Engineer: Which surface of the target does this binder cover?

Analyst: The target is the enamine deaminase RidA from Alphaproteobacteria. The binder, a 67-residue miniprotein, covers a strand near the target's N-terminus, the loops at either end of it, and a neighbouring patch from later in the chain. All structures and outcomes here come from computation, not measurement.

Engineer: The target sequence is: MSSALIRLNPDTLPDTSDLGYSQISIAGPGRLAFVSGQVAIPADGGEVPASLEGQVAQVVENLGRALDALTATPQDIAQMRIYVRELDDAAMGIAMPPLTAFFQGARPSVTGIGVAALAAPDLRIEVEMVVHLPAENAT

The starting binder is: LRKISREEIERAAREVARRVYELRGDGEEVLVVSTHLHVVSSGGQVLAVALRLKDTGRRMKATARID

Folding the sequences together gives this model.
Amino acid sequence: MSSALIRLNPDTLPDTSDLGYSQISIAGPGRLAFVSGQVAIPADGGEVPASLEGQVAQVVENLGRALDALTATPQDIAQMRIYVRELDDAAMGIAMPPLTAFFQGARPSVTGIGVAALAAPDLRIEVEMVVHLPAENAT
Amino acid sequence: LRKISREEIERAAREVARRVYELRGDGEEVLVVSTHLHVVSSGGQVLAVALRLKDTGRRMKATARID
Repeated sequence: MSSALIRLNPDTLPDTSDLGYSQISIAGPGRLAFVSGQVAIPADGGEVPASLEGQVAQVVENLGRALDALTATPQDIAQMRIYVRELDDAAMGIAMPPLTAFFQGARPSVTGIGVAALAAPDLRIEVEMVVHLPAENAT
Repeated sequence: LRKISREEIERAAREVARRVYELRGDGEEVLVVSTHLHVVSSGGQVLAVALRLKDTGRRMKATARID
């Protein structure tokens, strides 16, 4: 077993195993990378997609690029926070499937929150994450 | 995918139990009840471990990367 994250779902909390996330994530020895919230701004500075679906796709791409820069995989994600302007059942149904697919079977700890506004009026979604990396001087 | 032996699974499950024991810090033994090996959509392998606290009987599901 590597020194990666352990996901823990105690029987004193609701069972989320079928929902694609874990109630608790335990980090072993290593480093933490704090990834700033990703919004739907393409790396080349192109336009923010008009639809929530398009914005989610762009955010997922940006999260993947952040993991690549860290030489990490979704299994290394300790925590993800998802901020959605105008969160309702429809927005949930659009945003969550691409994010769950992005986990690739990892089960990070996840919080989803409806917010009144994001940094710019055209932004609908922002996603931040904490990534656990091996210690530089790992034994 | 690399084949993971029964011995590797048992060792990994004990390590999961040990880490939970140490993080809890209350001295209550953590027992392995069962294990199940998953292949996740990325092609990686994750060990699911069912745990029970010896004295209180509380249960937990734990998972850890094993490949």

How do they meet?

Analyst: The binder's third strand pairs with the target, with Arg59, Lys61 and Thr63 making backbone hydrogen bonds to target Asp11, Asn9 and Arg7. Its first helix lies against target Ile6 and Ile26, and binder residues 40 to 42 meet target Gln104 and Gly105.

Engineer: Each trial builds on the current lead, for now the starting design. What does Thr63→Ile do?

Analyst: It is expected to hurt. Binder Thr63 pairs with the backbone of target Arg7, and the variant has no reliable placement on the target. Isoleucine could make the same backbone bond, so that contact alone doesn't explain the loss.

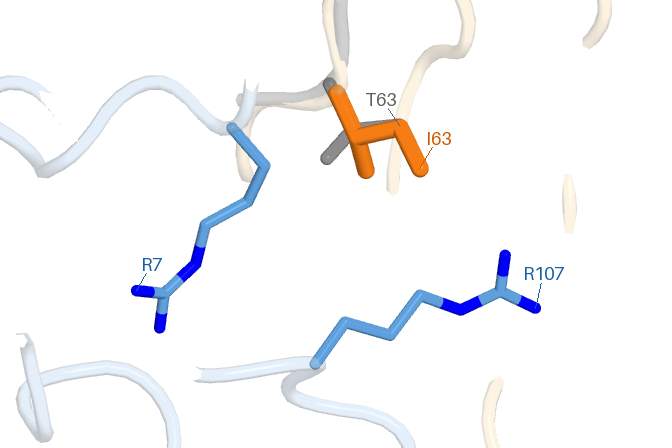
Thr63→Ile near target Arg7 and Arg107, with the old side chain gray, the new one orange and target residues blue. These views use one predicted model apiece and draw its polar contacts as dashes; the discussion ignores those that don't recur across predictions.

Engineer: What about Arg58→Ile/Ala64→Leu?

Analyst: Predicted binding is weaker. In the binder's third strand, Arg58 forms a salt bridge with target Asp11 and rests against target Thr12, while Ala64 touches target Met1. The variant's position is uncertain. Losing the charge pair is a plausible cause, but the bulkier leucine may contribute.

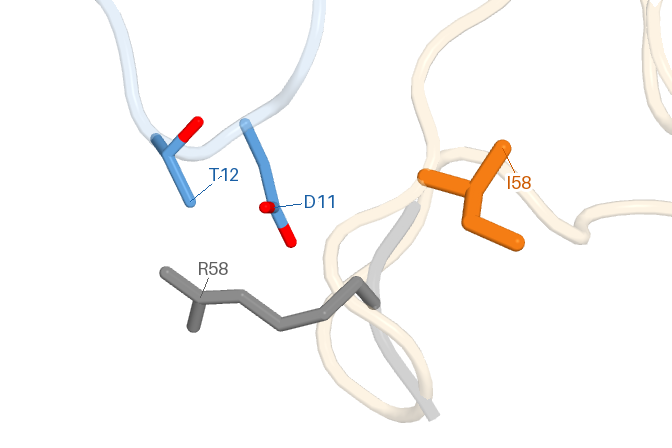
Arg58→Ile laid onto the earlier design's pose, with target Asp11 and Thr12.

Engineer: And Arg19→Glu/Val40→Tyr?

Analyst: The pair is predicted to be damaging. Arg19, in the binder's first helix, hydrogen-bonds to the backbone of target Ala4 and leans on target Ile6. Val40, in its first strand, sits against target Gly105. No dependable complex emerges. Glutamate cannot donate arginine's hydrogen bond, and tyrosine may crowd the target loop, so either could be responsible.

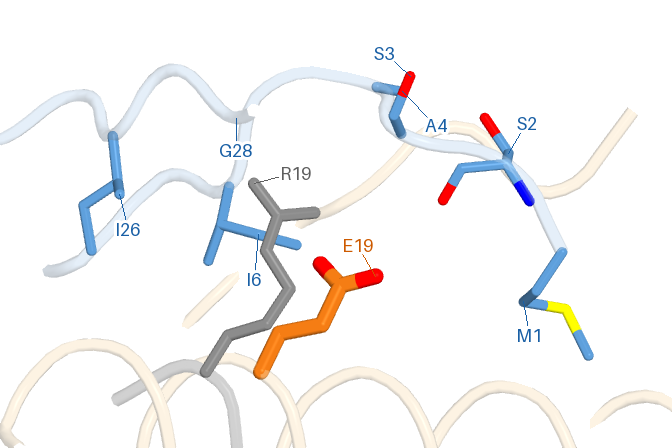
Arg19→Glu among target residues including Ser3, Ala4, Ile6 and Ile26.

Engineer: How does Ser41→Tyr fare?

Analyst: It is expected to reduce affinity. This binder loop serine touches target Gln104 and hydrogen-bonds to its backbone. A large ring may not fit there, though the variant's placement is too uncertain to show that.

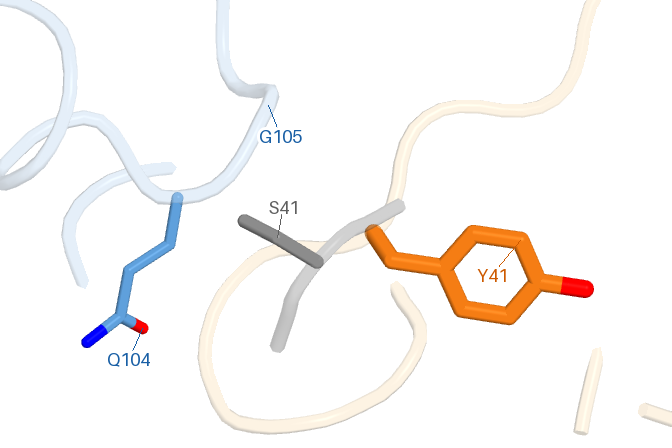
Ser41→Tyr laid onto the earlier design's pose, beside target Gln104 and Gly105.

Engineer: What happens with Thr63→Glu?

Analyst: Predicted binding is much stronger, and this becomes the current lead. Binder Glu63 keeps the backbone bond to target Arg7, now also lies against that residue, and forms a salt bridge with target Arg107. Elsewhere, binder Ser42 gains a backbone bond with target Gln104. The likely reason for the gain is that a negative side chain complements a patch bearing two arginines.

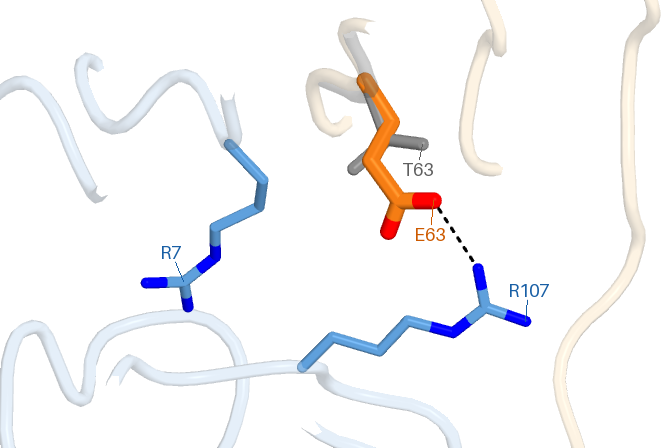
Thr63→Glu with target Arg7 and Arg107.

Engineer: What does Leu23→Ala do?

Analyst: It is expected to help, and it is carried forward. Both side chains reach from the binder's first helix to target Ile26. The contacts don't explain the gain, though a smaller residue may let the helix settle more comfortably.

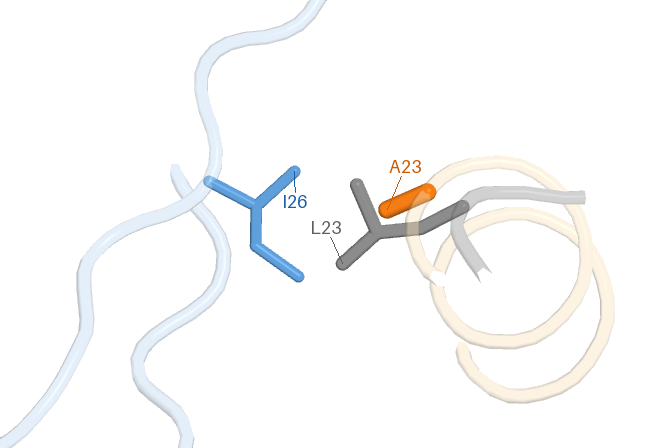
Leu23→Ala beside target Ile26.

Engineer: And Lys61→Tyr/Ala64→Val?

Analyst: Predicted binding is improved, so both swaps join the current lead. Binder Tyr61 keeps the backbone bond to target Asn9 but gives up lysine's salt bridge with target Asp15. Binder Ala64 only grazes target Met1, Leu5 and Ile6, whereas valine sits firmly against Ile6. Binder Arg19 also gains contact with target Ser3, and binder Val16 loses target Met1. Both new residues suit strands, and valine may fill space better, but neither swap can be credited alone.

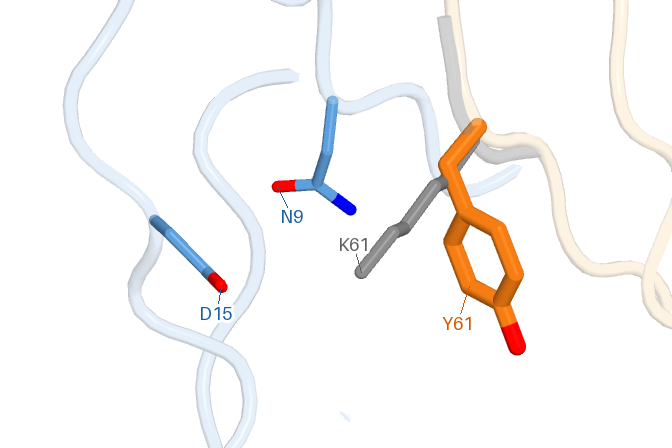
Lys61→Tyr with target Asn9 and Asp15.

Engineer: How about Val16→Tyr/Arg65→Ser?

Analyst: That is expected to hurt badly. Binder Val16 rests on target Ile6, and binder Arg65 on target Gln75. The variant cannot be placed with confidence. Tyrosine may be too large beneath the helix, or serine too short to reach the glutamine, or both.

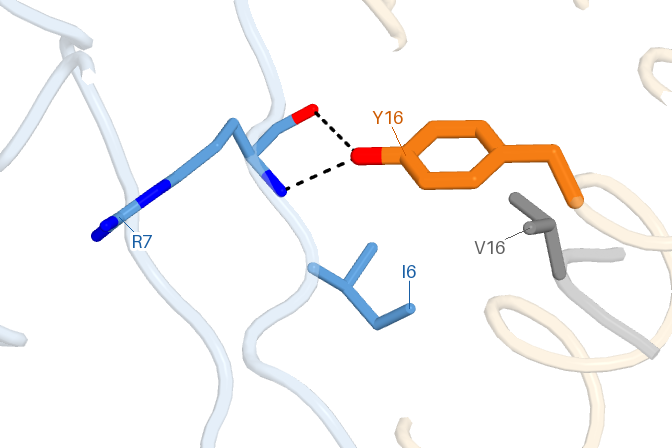
Val16→Tyr near target Ile6 and Arg7.

Engineer: What about Arg19→Leu?

Analyst: Predicted binding is reduced. Leucine still touches target Ile6 but loses arginine's contact with target Ser3 and its hydrogen bond to the Ala4 backbone. Binder Val64 also shifts from target Ile6 to Met1. Hydrophobic contact alone seems not to replace arginine's reach and polar tip.

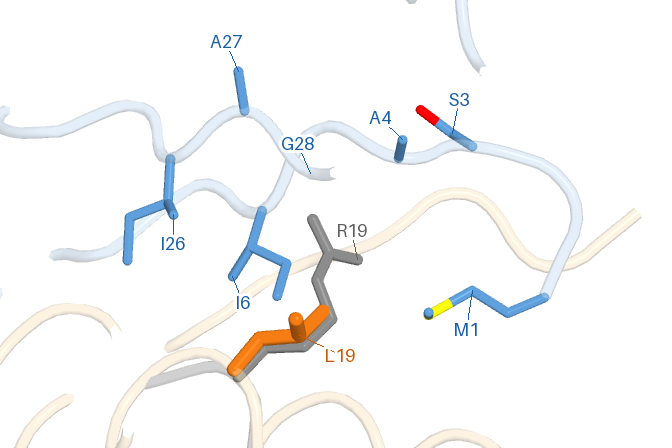
Arg19→Leu among target residues including Met1, Ser3, Ala4 and Ile6.

Engineer: And Met60→Ala?

Analyst: It is predicted to be tolerated, with about the same binding, and the current lead keeps methionine. Binder Met60 touches target Leu8 and Pro10, while alanine reaches only Pro10. That suggests its contact with Leu8 adds little.

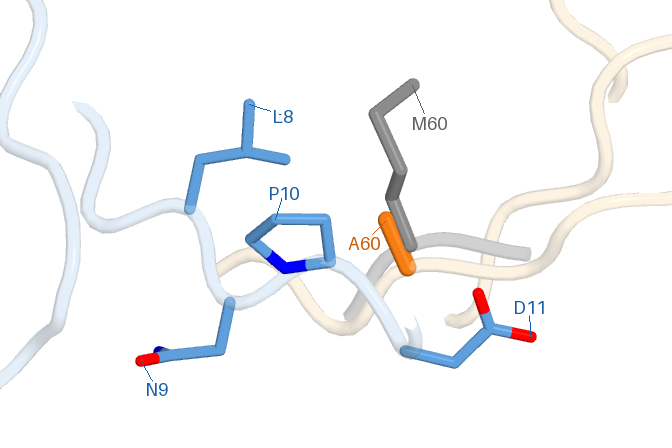
Met60→Ala alongside target Leu8, Asn9, Pro10 and Asp11.

Engineer: What comes of Arg59→Tyr/Ala62→Glu?

Analyst: Predicted binding is far weaker. Binder Arg59 lies against target Asp11 and holds it through backbone hydrogen bonds, while binder Ala62 just brushes target Ile6, Arg7 and Leu8. The variant has no trustworthy bound arrangement. Glutamate may push a charge into a tight, largely hydrophobic spot, but tyrosine's share is unknown.

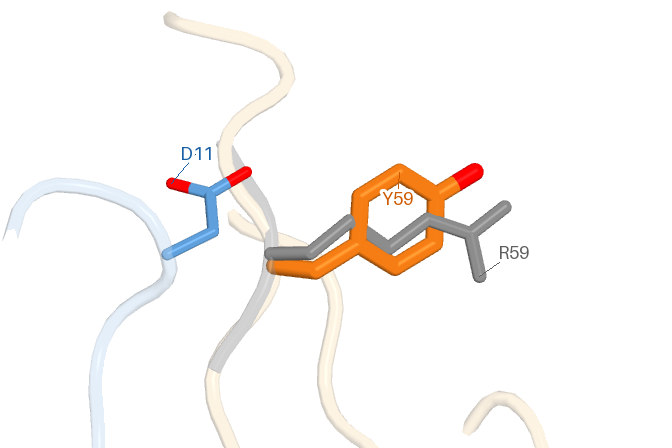
Arg59→Tyr laid onto the earlier design's pose, next to target Asp11.

Engineer: How does Glu63→Phe fare?

Analyst: It is predicted to be severely damaging. Phenylalanine cannot form glutamate's salt bridge with target Arg107, and the binder's position becomes uncertain. Together with the isoleucine trial, this suggests that hydrophobic bulk is a poor match for the arginine patch.

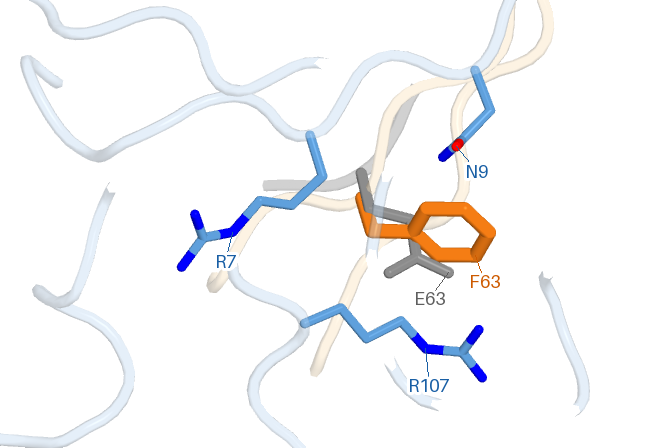
Glu63→Phe laid onto the earlier design's pose, with target Arg7, Asn9 and Arg107.

Engineer: What does Val20→Ile do?

Analyst: Predicted binding is essentially unchanged, so valine stays. From the binder's first helix, Val20 touches target Leu8, and isoleucine reaches target Ile6 as well. There seems to be room for the extra carbon, but the added contact brings no clear benefit.

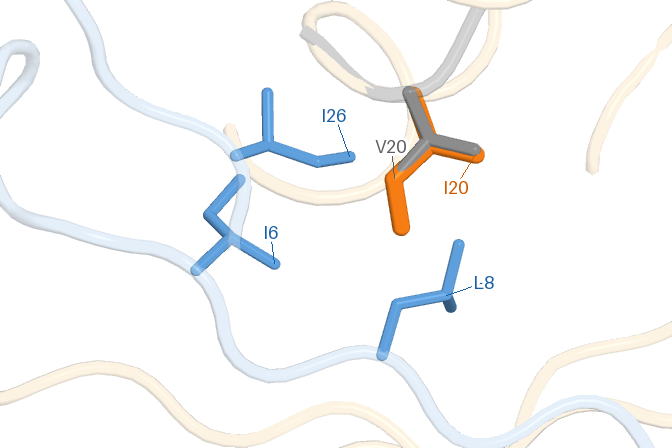
Val20→Ile with target Ile6, Leu8 and Ile26.

Engineer: And Ala23→Leu?

Analyst: It is expected to reduce affinity. Either residue touches target Ile26, so again the contacts offer no explanation. The reversal agrees with the earlier trial here: alanine is preferred, even with the changed third strand.

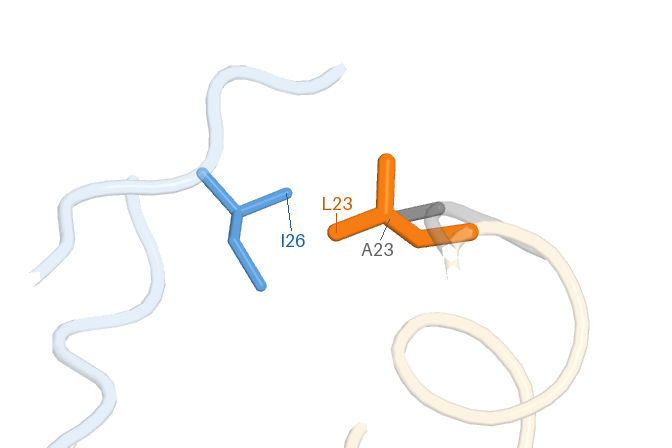
Ala23→Leu beside target Ile26.

Engineer: What about Arg19→Asn?

Analyst: This swap is expected to hurt. Like leucine, asparagine keeps contact with target Ile6 but loses Ser3 and the bond to the Ala4 backbone. It can donate hydrogen bonds, but is probably too short to make this one.

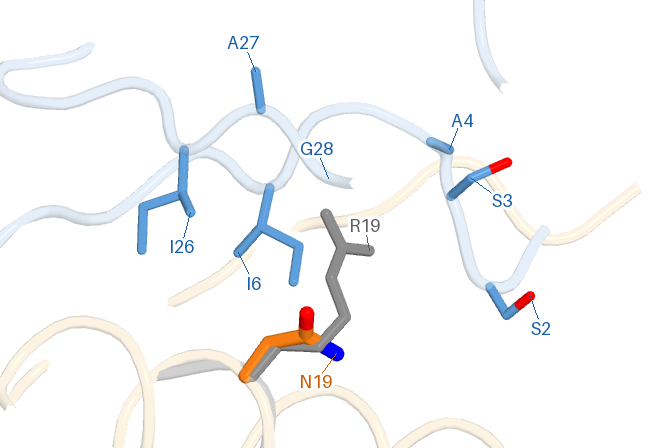
Arg19→Asn among target residues including Ser3, Ala4, Ile6 and Ile26.

Engineer: What happens with Ser41→Pro/Gly44→Ser?

Analyst: The pair is predicted to be advantageous, and both swaps enter the current lead. Binder Ser41, which by now hydrogen-bonds to the backbone of target Gly105, gives way to a proline resting against target Gln104. In the binder's second strand, Gly44 has no steady target contact, while serine lightly touches target Gln75. Binder Arg65 gains a hydrogen bond to target Thr73. Both swaps restrict backbone motion and may steady this region, but their effects cannot be separated.

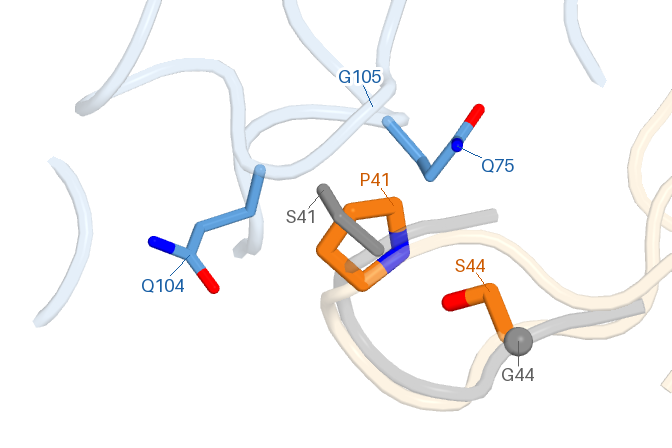
Ser41→Pro/Gly44→Ser with target Gln75, Gln104 and Gly105.

Engineer: And Glu63→Asp?

Analyst: Predicted binding is about unchanged, and glutamate stays. Aspartate keeps the backbone bond and contact with target Arg7, plus the salt bridge to target Arg107. The charge appears to matter more than the exact length.

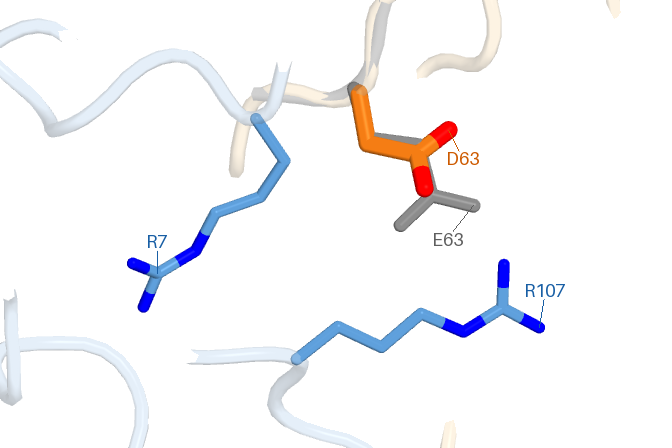
Glu63→Asp with target Arg7 and Arg107.

Engineer: Which design ranks best overall?

Analyst: The one carrying Leu23→Ala/Ser41→Pro/Gly44→Ser/Lys61→Tyr/Thr63→Glu/Ala64→Val. Its predicted binding is far stronger than the starting design's, and its interface is modelled with confidence.

Its sequence is: LRKISREEIERAAREVARRVYEARGDGEEVLVVSTHLHVVPSGSQVLAVALRLKDTGRRMYAEVRID

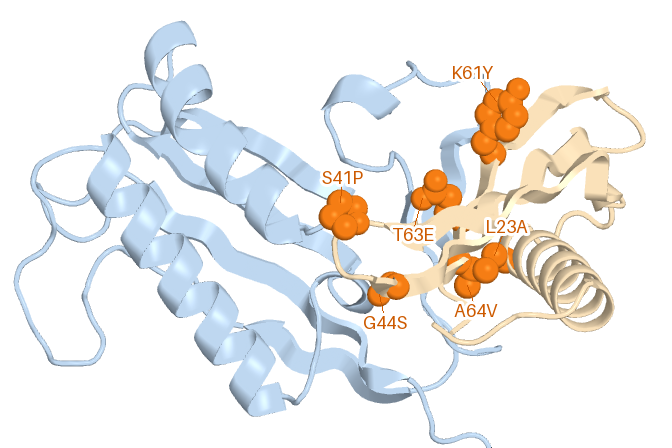
The whole final complex, with the target pale blue, the binder pale orange and side chains that differ from the start as orange spheres.

Engineer: So what does this target want from a binder?

Analyst: The predictions favor a strand whose positions 59, 61 and 63 pair with the target's backbone, and above all an acidic residue at 63, glutamate or aspartate, facing target Arg7 and Arg107. On the binder's helix, they favor arginine at 19, long enough to reach the target Ala4 backbone, and alanine over leucine at 23. Modest hydrophobic side chains at binder positions 16, 20 and 64 cover target Ile6 and Leu8. Binder Tyr61 with Val64, and Pro41 with Ser44, are favored as pairs, while isoleucine at 20 and alanine at 60 are tolerated.

In the binder, the predictions argue against hydrophobic residues at 63, shorter replacements at 19 and tyrosine at 41. Paired swaps also cast doubt, less firmly, on tyrosine at 16, 40 or 59, glutamate at 62, leucine at 64, and giving up the arginines at 58 and 65.